# Mutating a minibinder against DNA topoisomerase IV subunit A

The target is DNA topoisomerase IV subunit A from Streptomyces.

Target sequence: MEVITLKDGDRIVGAIELSTGEEDLVFITDDAQLLRYQASQVRPQGRAAGGMAGIKLTDGAKVISFTAVDPAADAVVFTVAGSRGTLDDSVQTTAKLTPFDQYPRKGRATGGVRCQRFLKGEDCLSIAWAGPVPARAAQKNGTPAELPEMDPRRDGSGVSLAKTVAVVAGPV

Starting binder: MRRRLVALADGRIAPLVPLPPPERRIIRDPTGRDPGAPTETVVWAWDAPDGYLVLDPDGRLRFVPRPRR

Here is the predicted structure of the unmutated complex.
Amino acid sequence: MEVITLKDGDRIVGAIELSTGEEDLVFITDDAQLLRYQASQVRPQGRAAGGMAGIKLTDGAKVISFTAVDPAADAVVFTVAGSRGTLDDSVQTTAKLTPFDQYPRKGRATGGVRCQRFLKGEDCLSIAWAGPVPARAAQKNGTPAELPEMDPRRDGSGVSLAKTVAVVAGPV
Amino acid sequence: MRRRLVALADGRIAPLVPLPPPERRIIRDPTGRDPGAPTETVVWAWDAPDGYLVLDPDGRLRFVPRPRR
């Protein structure tokens, strides 16, 4: 029995399995909003429905990352900003690595807080991830992409990105 | 049983309850024409617009994106 009824145009951006049930859920949007809140704010039982509000989006924004983070873990947020491309590719320009504890918990279905300030010419995040250290980034061909130095500022601008990032993951 | 959650690009989330006791299934490229389809052994796979939601034999839930074209 399926829990979610999907319609044309619906996109799954993430799926998680909680280990303890005490994790924080983390949403990151393409307009650089981050929302975290305890998983206990989502009712454990559901009906076959269209789901519930997870994050309040600004007009035109979409979720690009959904992870679960143990609030006791040493965790980071990794984001890559750039500009929308003409095809499915975005042009990546800067990246930021931020301690997860810089971001406050808020209520479910509220707006997020800014997690990276866009420089002139940047209009989106193309990569976002929150999870336990170490973050690992890779290029399209699977070779490692270098991470920026940790930036303790919640919503600073990123630093120049040497390699295009195709994927980011945590330790396992 | 651990809780499973999915998120959509429009900001919705839902809990994912287990299906009835699963029969073990081998999911290969189900269409033969979808290069993004899972080719490994999984317990369940749900076809979604942008990829597959896959339950691994070890009980982990993951999303396998379909290549854009």

Every structure here is predicted, and every binding outcome is computed from those structures rather than measured.

## Ala14Pro, Leu19Phe and Gly59Ala

For this candidate, binding to the target probably deteriorates sharply. In the starting binder, our first template, Ala14 rests against target Ile4, Leu19 meets target Met1, and Gly59 grazes target Glu17. The mutant cannot be placed reliably. Proline lacks an amide hydrogen and may disrupt the strand at position 14, though any of the mutations could contribute.

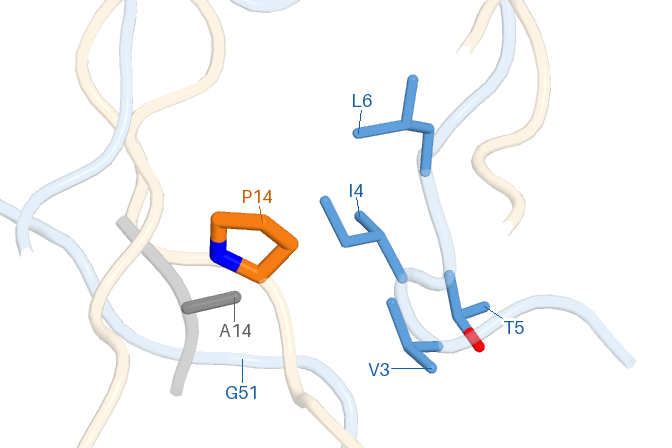
Ala14Pro, with the old side chain gray, the new one orange, and target residues including Val3, Ile4 and Leu6 blue. Throughout, dashed lines are the polar contacts of just the one model drawn; the description keeps to bonds found in a majority of the models.

## Arg3Glu and Ala7Glu

My guess from the prediction is that this pair weakens binding. Binder Glu3 loses the hydrogen bonds that arginine makes to the backbone of target Ala39 and Val42. Binder Glu7 keeps its strand pairing with target Val13 and Gly14, but pushes a charge among target Phe27, Val63 and Phe66. The binder shifts, plausibly because that greasy site compensates poorly for stripping water from a carboxylate.

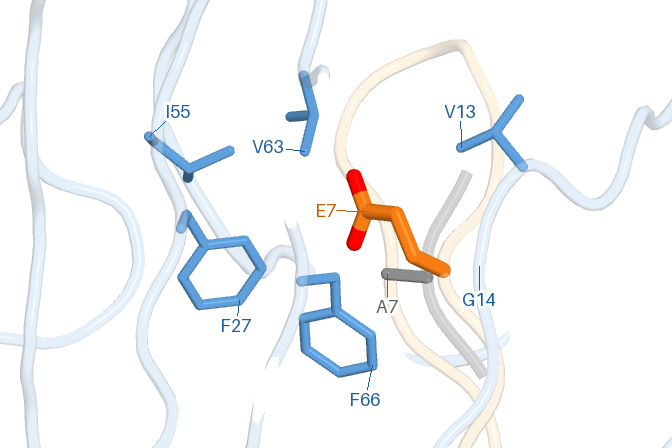
Ala7Glu beside target Val13, Phe27, Val63 and Phe66.

## Ala7Asp, Pro15Gln and Leu61Phe

This combination is likely a major setback. In the template, Ala7 touches target Phe66, Leu61 lies against target Ala15, and Pro15 only skims the surface. No dependable complex emerges. A charge beside the aromatic ring is one suspect, although there are no new contacts to confirm it.

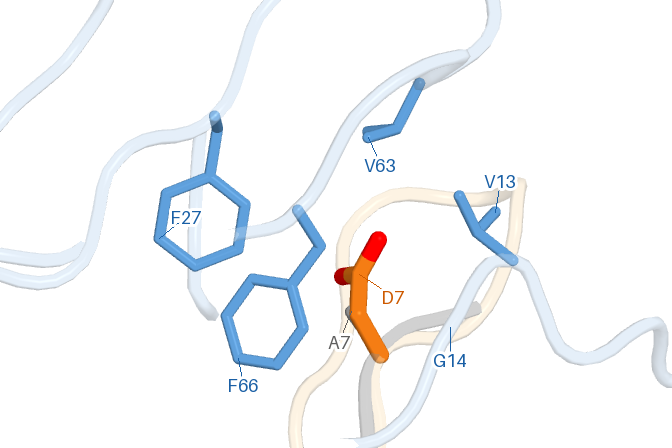
Ala7Asp with target Val13, Gly14, Phe27 and Phe66.

## Asp34Met, Leu55Arg and Asp58Arg

With these mutations, the binder is predicted to grip the target better, and it becomes the template. None of the old residues has a steady target contact. Now binder Arg55 forms a salt bridge with target Glu17, replacing the one from binder Arg4, while Arg58 hydrogen-bonds to the backbone of target Val172. Met34 finds no steady partner, but nearby binder Pro30 and Thr31 reach target Val167. The interface broadens, with no single mutation isolated as the cause.

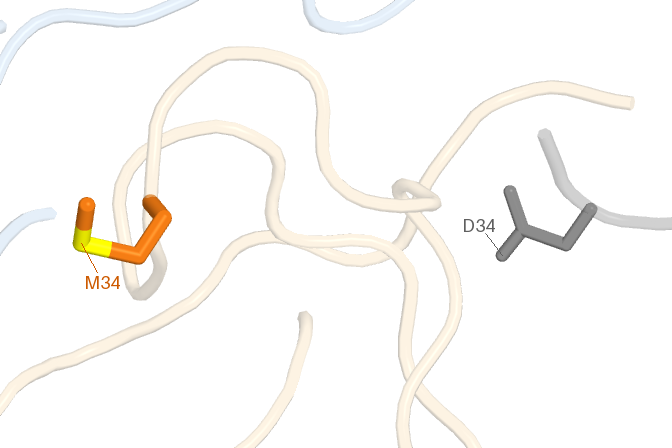
Asp34Met, with the old binder overlaid on the new pose and no target residue near enough to draw.

## Asp10Asn, Val17Ile and Arg55Leu

Weaker binding is computed for this candidate. Binder Asn10 removes a charge that sits close to the target's own Asp10, and Ile17 meets target Met1 instead of Glu2 and Val3. However, binder Leu55 cannot bridge to target Glu17, and as the pose shifts, binder Arg12 loses its salt bridge to target Asp10. These losses may outweigh any relief from repulsion, even though binder Arg4 regains its bridge.

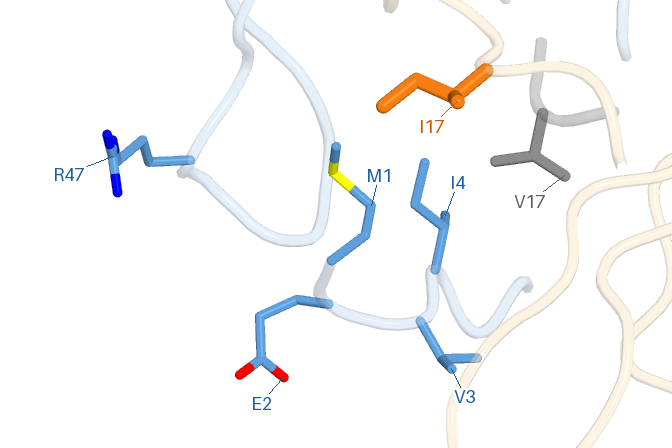
Val17Ile near target Met1, Glu2, Val3 and Ile4.

## Ala9Gln, Leu19Val and Arg28Tyr

For this variant, binding probably deteriorates. Binder Gln9 retains the backbone bonds to target Arg11 and Val63 and adds packing, including against target Lys62. Val19 picks up target Val3. But Tyr28 gives up arginine's hydrogen bond to the backbone of target Lys140, and the shifted binder loses contacts at Val17 and Pro30. Local gains apparently fail to cover losses elsewhere.

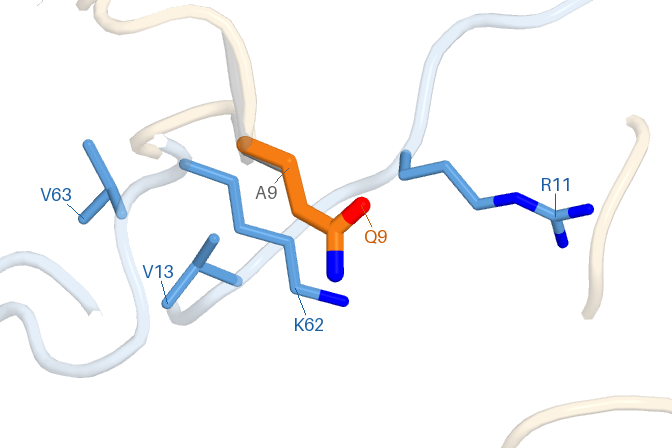
Ala9Gln among target Arg11, Val13, Lys62 and Val63.

## Val6Glu, Arg12Tyr and Pro49Leu

I expect these mutations to weaken binding greatly. Template Arg12 forms a salt bridge with target Asp10 and a hydrogen bond to the backbone of target Gly50; Val6 and Pro49 touch target Ala15 and Leu6, respectively. The candidate has no convincing placement. Tyrosine cannot supply the salt bridge, and glutamate puts charge at a nonpolar contact, so both may hurt.

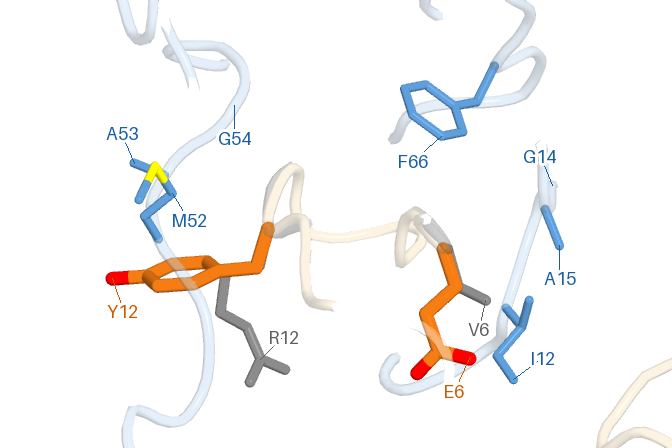
Arg12Tyr and Val6Glu with target Ile12, Ala15, Met52 and Phe66.

## Leu5Gln, Arg12Ser and Leu53Gly

This set is likely a severe setback, and its bound arrangement is uncertain. Template Leu5 nestles among target Ile16, Leu25 and Phe66, a hydrophobic patch ill suited to glutamine. Serine lacks the reach and charge of binder Arg12. Binder Leu53 hardly meets the target, but glycine there could loosen its strand.

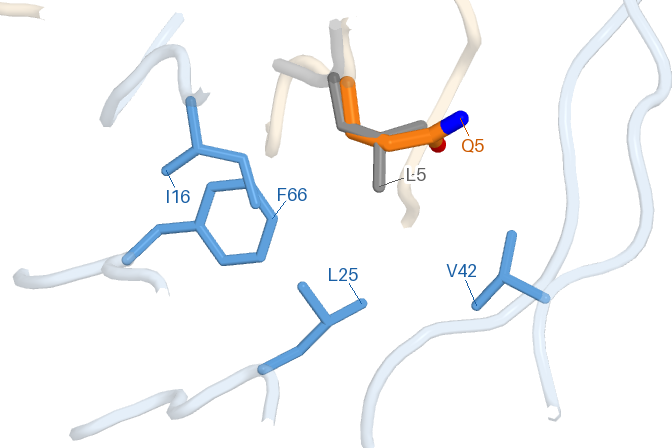
Leu5Gln beside target Ile16, Leu25, Val42 and Phe66.

## Ala7Phe and Thr31Arg

With this pair, the modelled binder holds the target less well. Binder Phe7 reaches more residues than alanine, including target Phe27, Ile55 and Val63, yet the backbone bond from binder Ala9 to target Val63 disappears. The ring may be too bulky for close backbone pairing. Meanwhile, Arg31 loses threonine's contacts with target Arg136, Val167 and Val168, offering a second explanation.

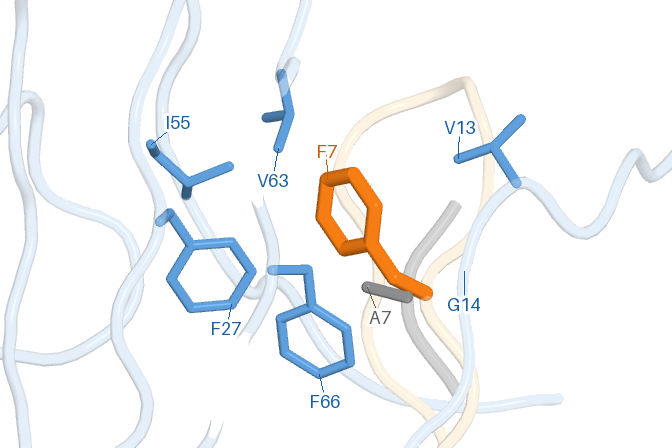
Ala7Phe among target Phe27, Ile55, Val63 and Phe66.

## Leu8Glu, Ala9Pro and Asp50Ser

The computation gives much weaker binding here, with no trustworthy pose. Template Leu8 lies against target Leu6 and Ile12, Ala9 makes backbone bonds to target Arg11 and Val63, and Asp50 pairs with the charge of target Arg11. The mutations threaten all of these interactions, with proline removing a backbone hydrogen-bond donor outright.

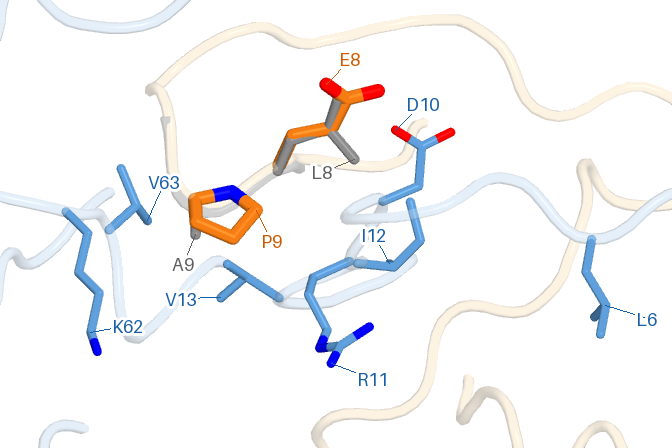
Leu8Glu and Ala9Pro near target Leu6, Arg11, Ile12 and Val63.

## Arg2Glu and Gly11Pro

For this candidate, binding probably falls steeply. Template Arg2 forms a salt bridge with target Glu17, which glutamate would repel. Binder Gly11 bonds to the backbone of target Gly54 and Ile55, an arrangement rigid proline is unlikely to preserve. Both explanations rest on the template, since the mutant's position is unresolved.

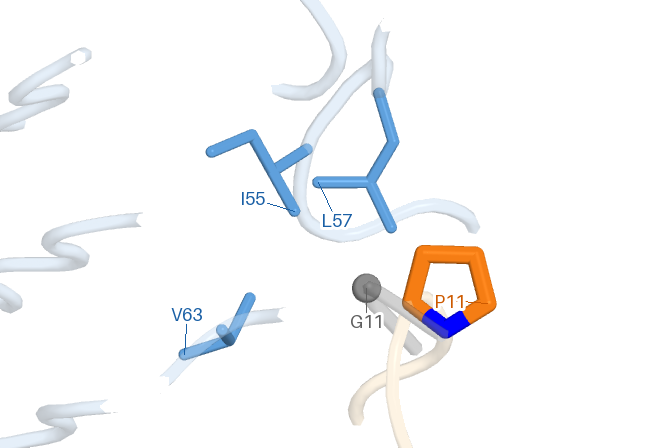
Gly11Pro beside target Ile55, Leu57 and Val63.

## Arg3Glu

My reading of the prediction is that Arg3Glu alone weakens binding. Either residue makes a backbone bond to target Leu18 and packs against target Leu18 and Pro44. Only arginine donates hydrogen bonds to the backbone of target Val42 and Arg43. Glutamate's charged side chain cannot serve those carbonyls, which probably explains the loss.

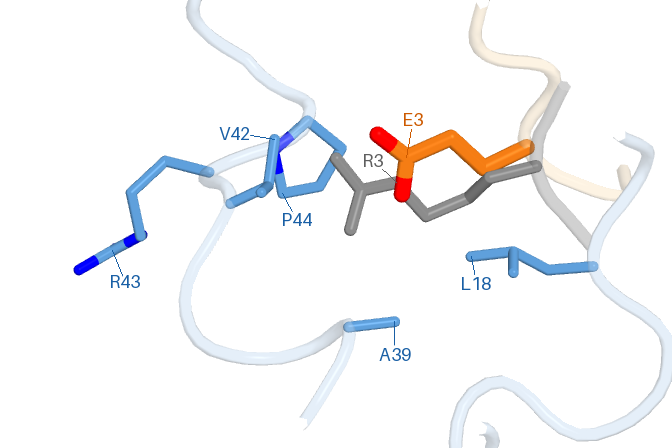
Arg3Glu with target Leu18, Val42, Arg43 and Pro44.

## Ala48Ile

Ala48Ile is likely an improvement and is carried into the template. Both side chains merely brush target Ile12, so direct contacts do not explain the gain. Elsewhere, binder Arg4 and Leu61 engage target Glu17, while Asp50 loses its salt bridge to target Arg11. Isoleucine favors strands and might steady this one.

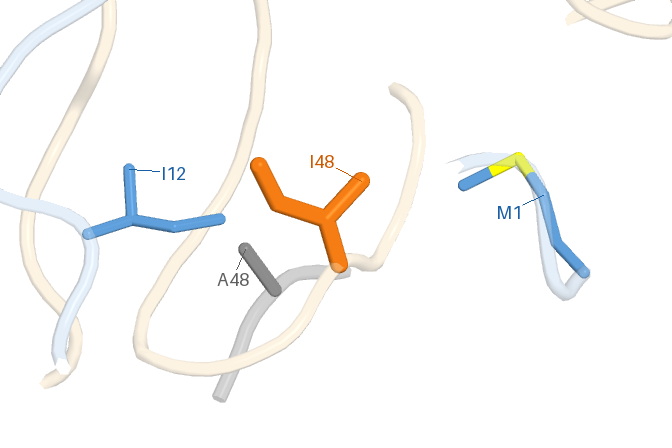
Ala48Ile with target Met1 and Ile12.

## Trp46His and Arg58Asp

With these mutations, the predicted grip is about the same, and the template stays. Binder position 46 has no steady target contact before or after. Asp58 loses arginine's hydrogen bond to target Val172 and scarcely reaches that residue, suggesting that this bond contributes little.

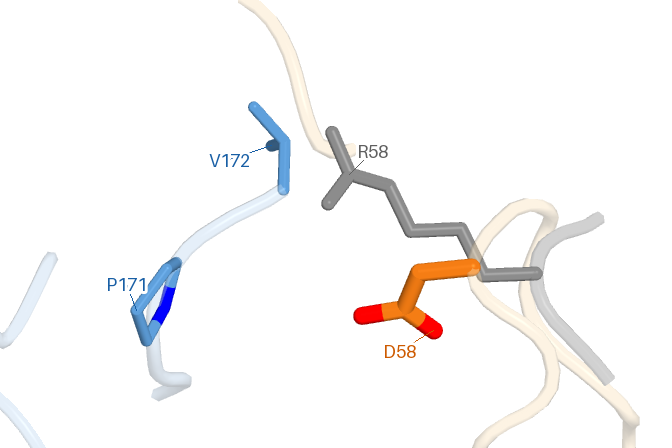
Arg58Asp near target Pro171 and Val172.

## Arg58Phe and Phe63Thr

Far weaker binding is computed for this pair. Binder Phe58 still touches target Val172, without the hydrogen bond. Template Phe63 covers target Ile12, Val13, Gly14 and Ala15, whereas threonine reaches only the first. Since position 58 tolerates aspartate in the preceding candidate, losing the broad ring at 63 is the likelier cause.

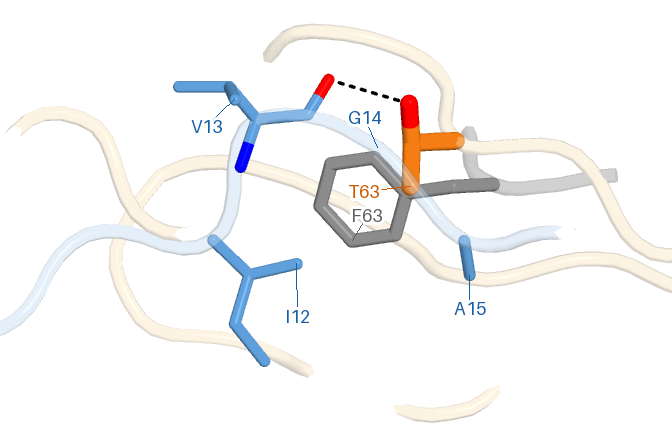
Phe63Thr alongside target Ile12, Val13, Gly14 and Ala15.

## Met34Asp

For this return to the starting residue, binding probably deteriorates. Binder Met34 only grazes target Arg136, and aspartate has no steady contact. The comparison favors methionine in this template, but the contacts do not say why; an effect on the binder's loop shape is possible.

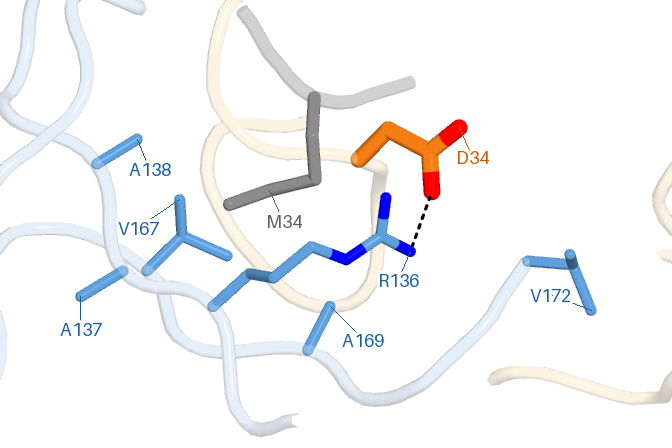
Met34Asp with target Arg136, Ala138, Val167 and Ala169.

## Ala7Asn, Leu16Lys and Phe63Leu

I expect this combination to weaken binding substantially. Binder Asn7 brings a polar group against target Phe27 and Phe66, and the bond from binder Ala9 to target Val63 is lost again. Leu63 keeps only a glancing contact with target Val13. Binder Lys16 gains packing with target Glu2 and a backbone bond to target Ile4, apparently too little to compensate.

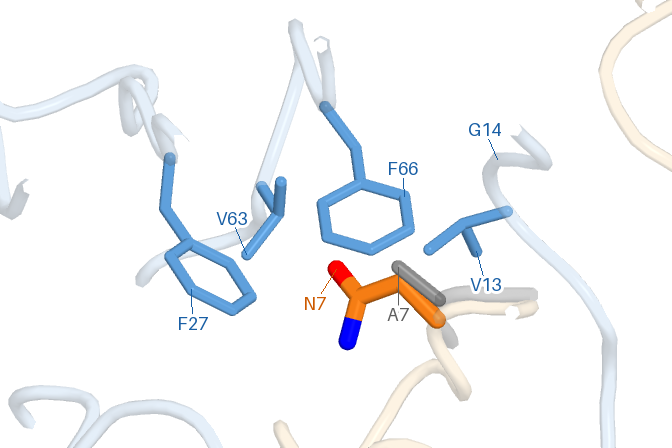
Ala7Asn among target Val13, Phe27, Val63 and Phe66.

## Val17Leu and Thr31Ile

Tighter binding is computed for this pair, and both enter the template. Binder Leu17 keeps valine's contact with target Val3 and adds target Ile4. Where binder Thr31 touches only target Val167, isoleucine also reaches target Arg136, Ala137, Ala138 and Ala169. Fuller nonpolar packing plausibly explains the gain, although the two contributions cannot be separated.

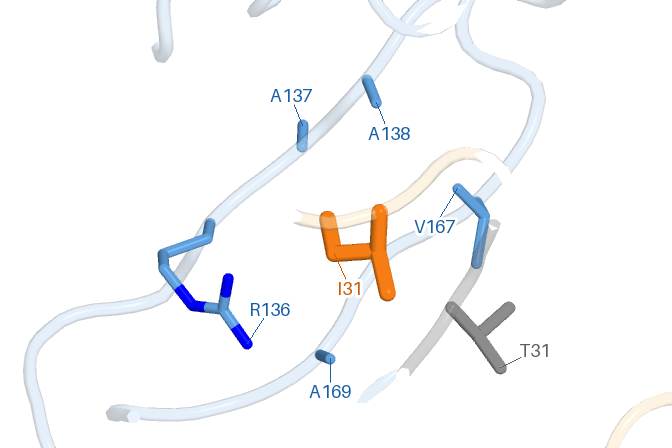
Thr31Ile against target Arg136, Ala137, Ala138, Val167 and Ala169.

## The resulting design

The best design overall carries Val17Leu, Thr31Ile, Asp34Met, Ala48Ile, Leu55Arg and Asp58Arg. It is predicted to bind far better than the starting binder, with a confidently modelled interface.

Final binder: MRRRLVALADGRIAPLLPLPPPERRIIRDPIGRMPGAPTETVVWAWDIPDGYLVRDPRGRLRFVPRPRR

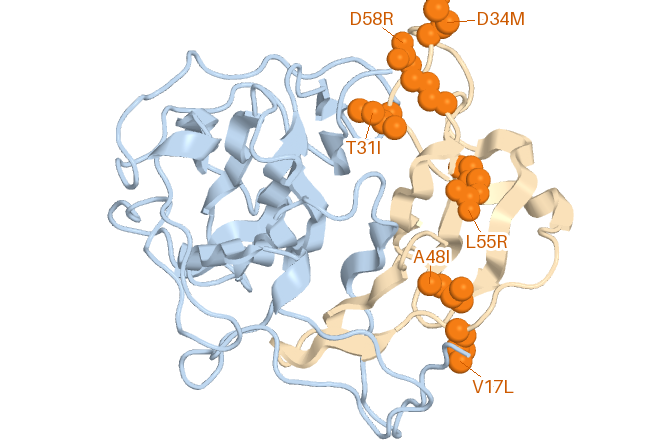
The whole final complex, with the target pale blue, the binder pale orange, and side chains that differ from the start as orange spheres.

## What this target wants from a binder

The predictions favor preserving the backbone hydrogen bonds from binder positions 3, 5, 7, 9, 11 and 13. Around them, binder Leu5, Leu8 and Ile13 supply hydrophobic packing, while Ala7, Ala9 and Gly11 stay small. Binder Arg3 donates hydrogen bonds to the target backbone, Arg12 pairs with target Asp10, and Arg4 and Arg55 pair with target Glu17.

Beyond that core, the favored binder keeps Phe63 across target residues 12 to 14, with aliphatic side chains at 17, against target Val3 and Ile4, and at 31, on the patch around target Val167. Binder Met34 and Ile48 are each supported by a single-mutation comparison, despite making little contact.

The predictions disfavor glutamate at binder position 3. Less certainly, because the mutations come in groups, they argue against larger residues at 7, smaller ones at 63, prolines at 9, 11 or 14, loss of Arg12, and polar replacements at 5, 6 or 8. Extra side-chain contact seems most useful where it leaves the backbone pairing intact.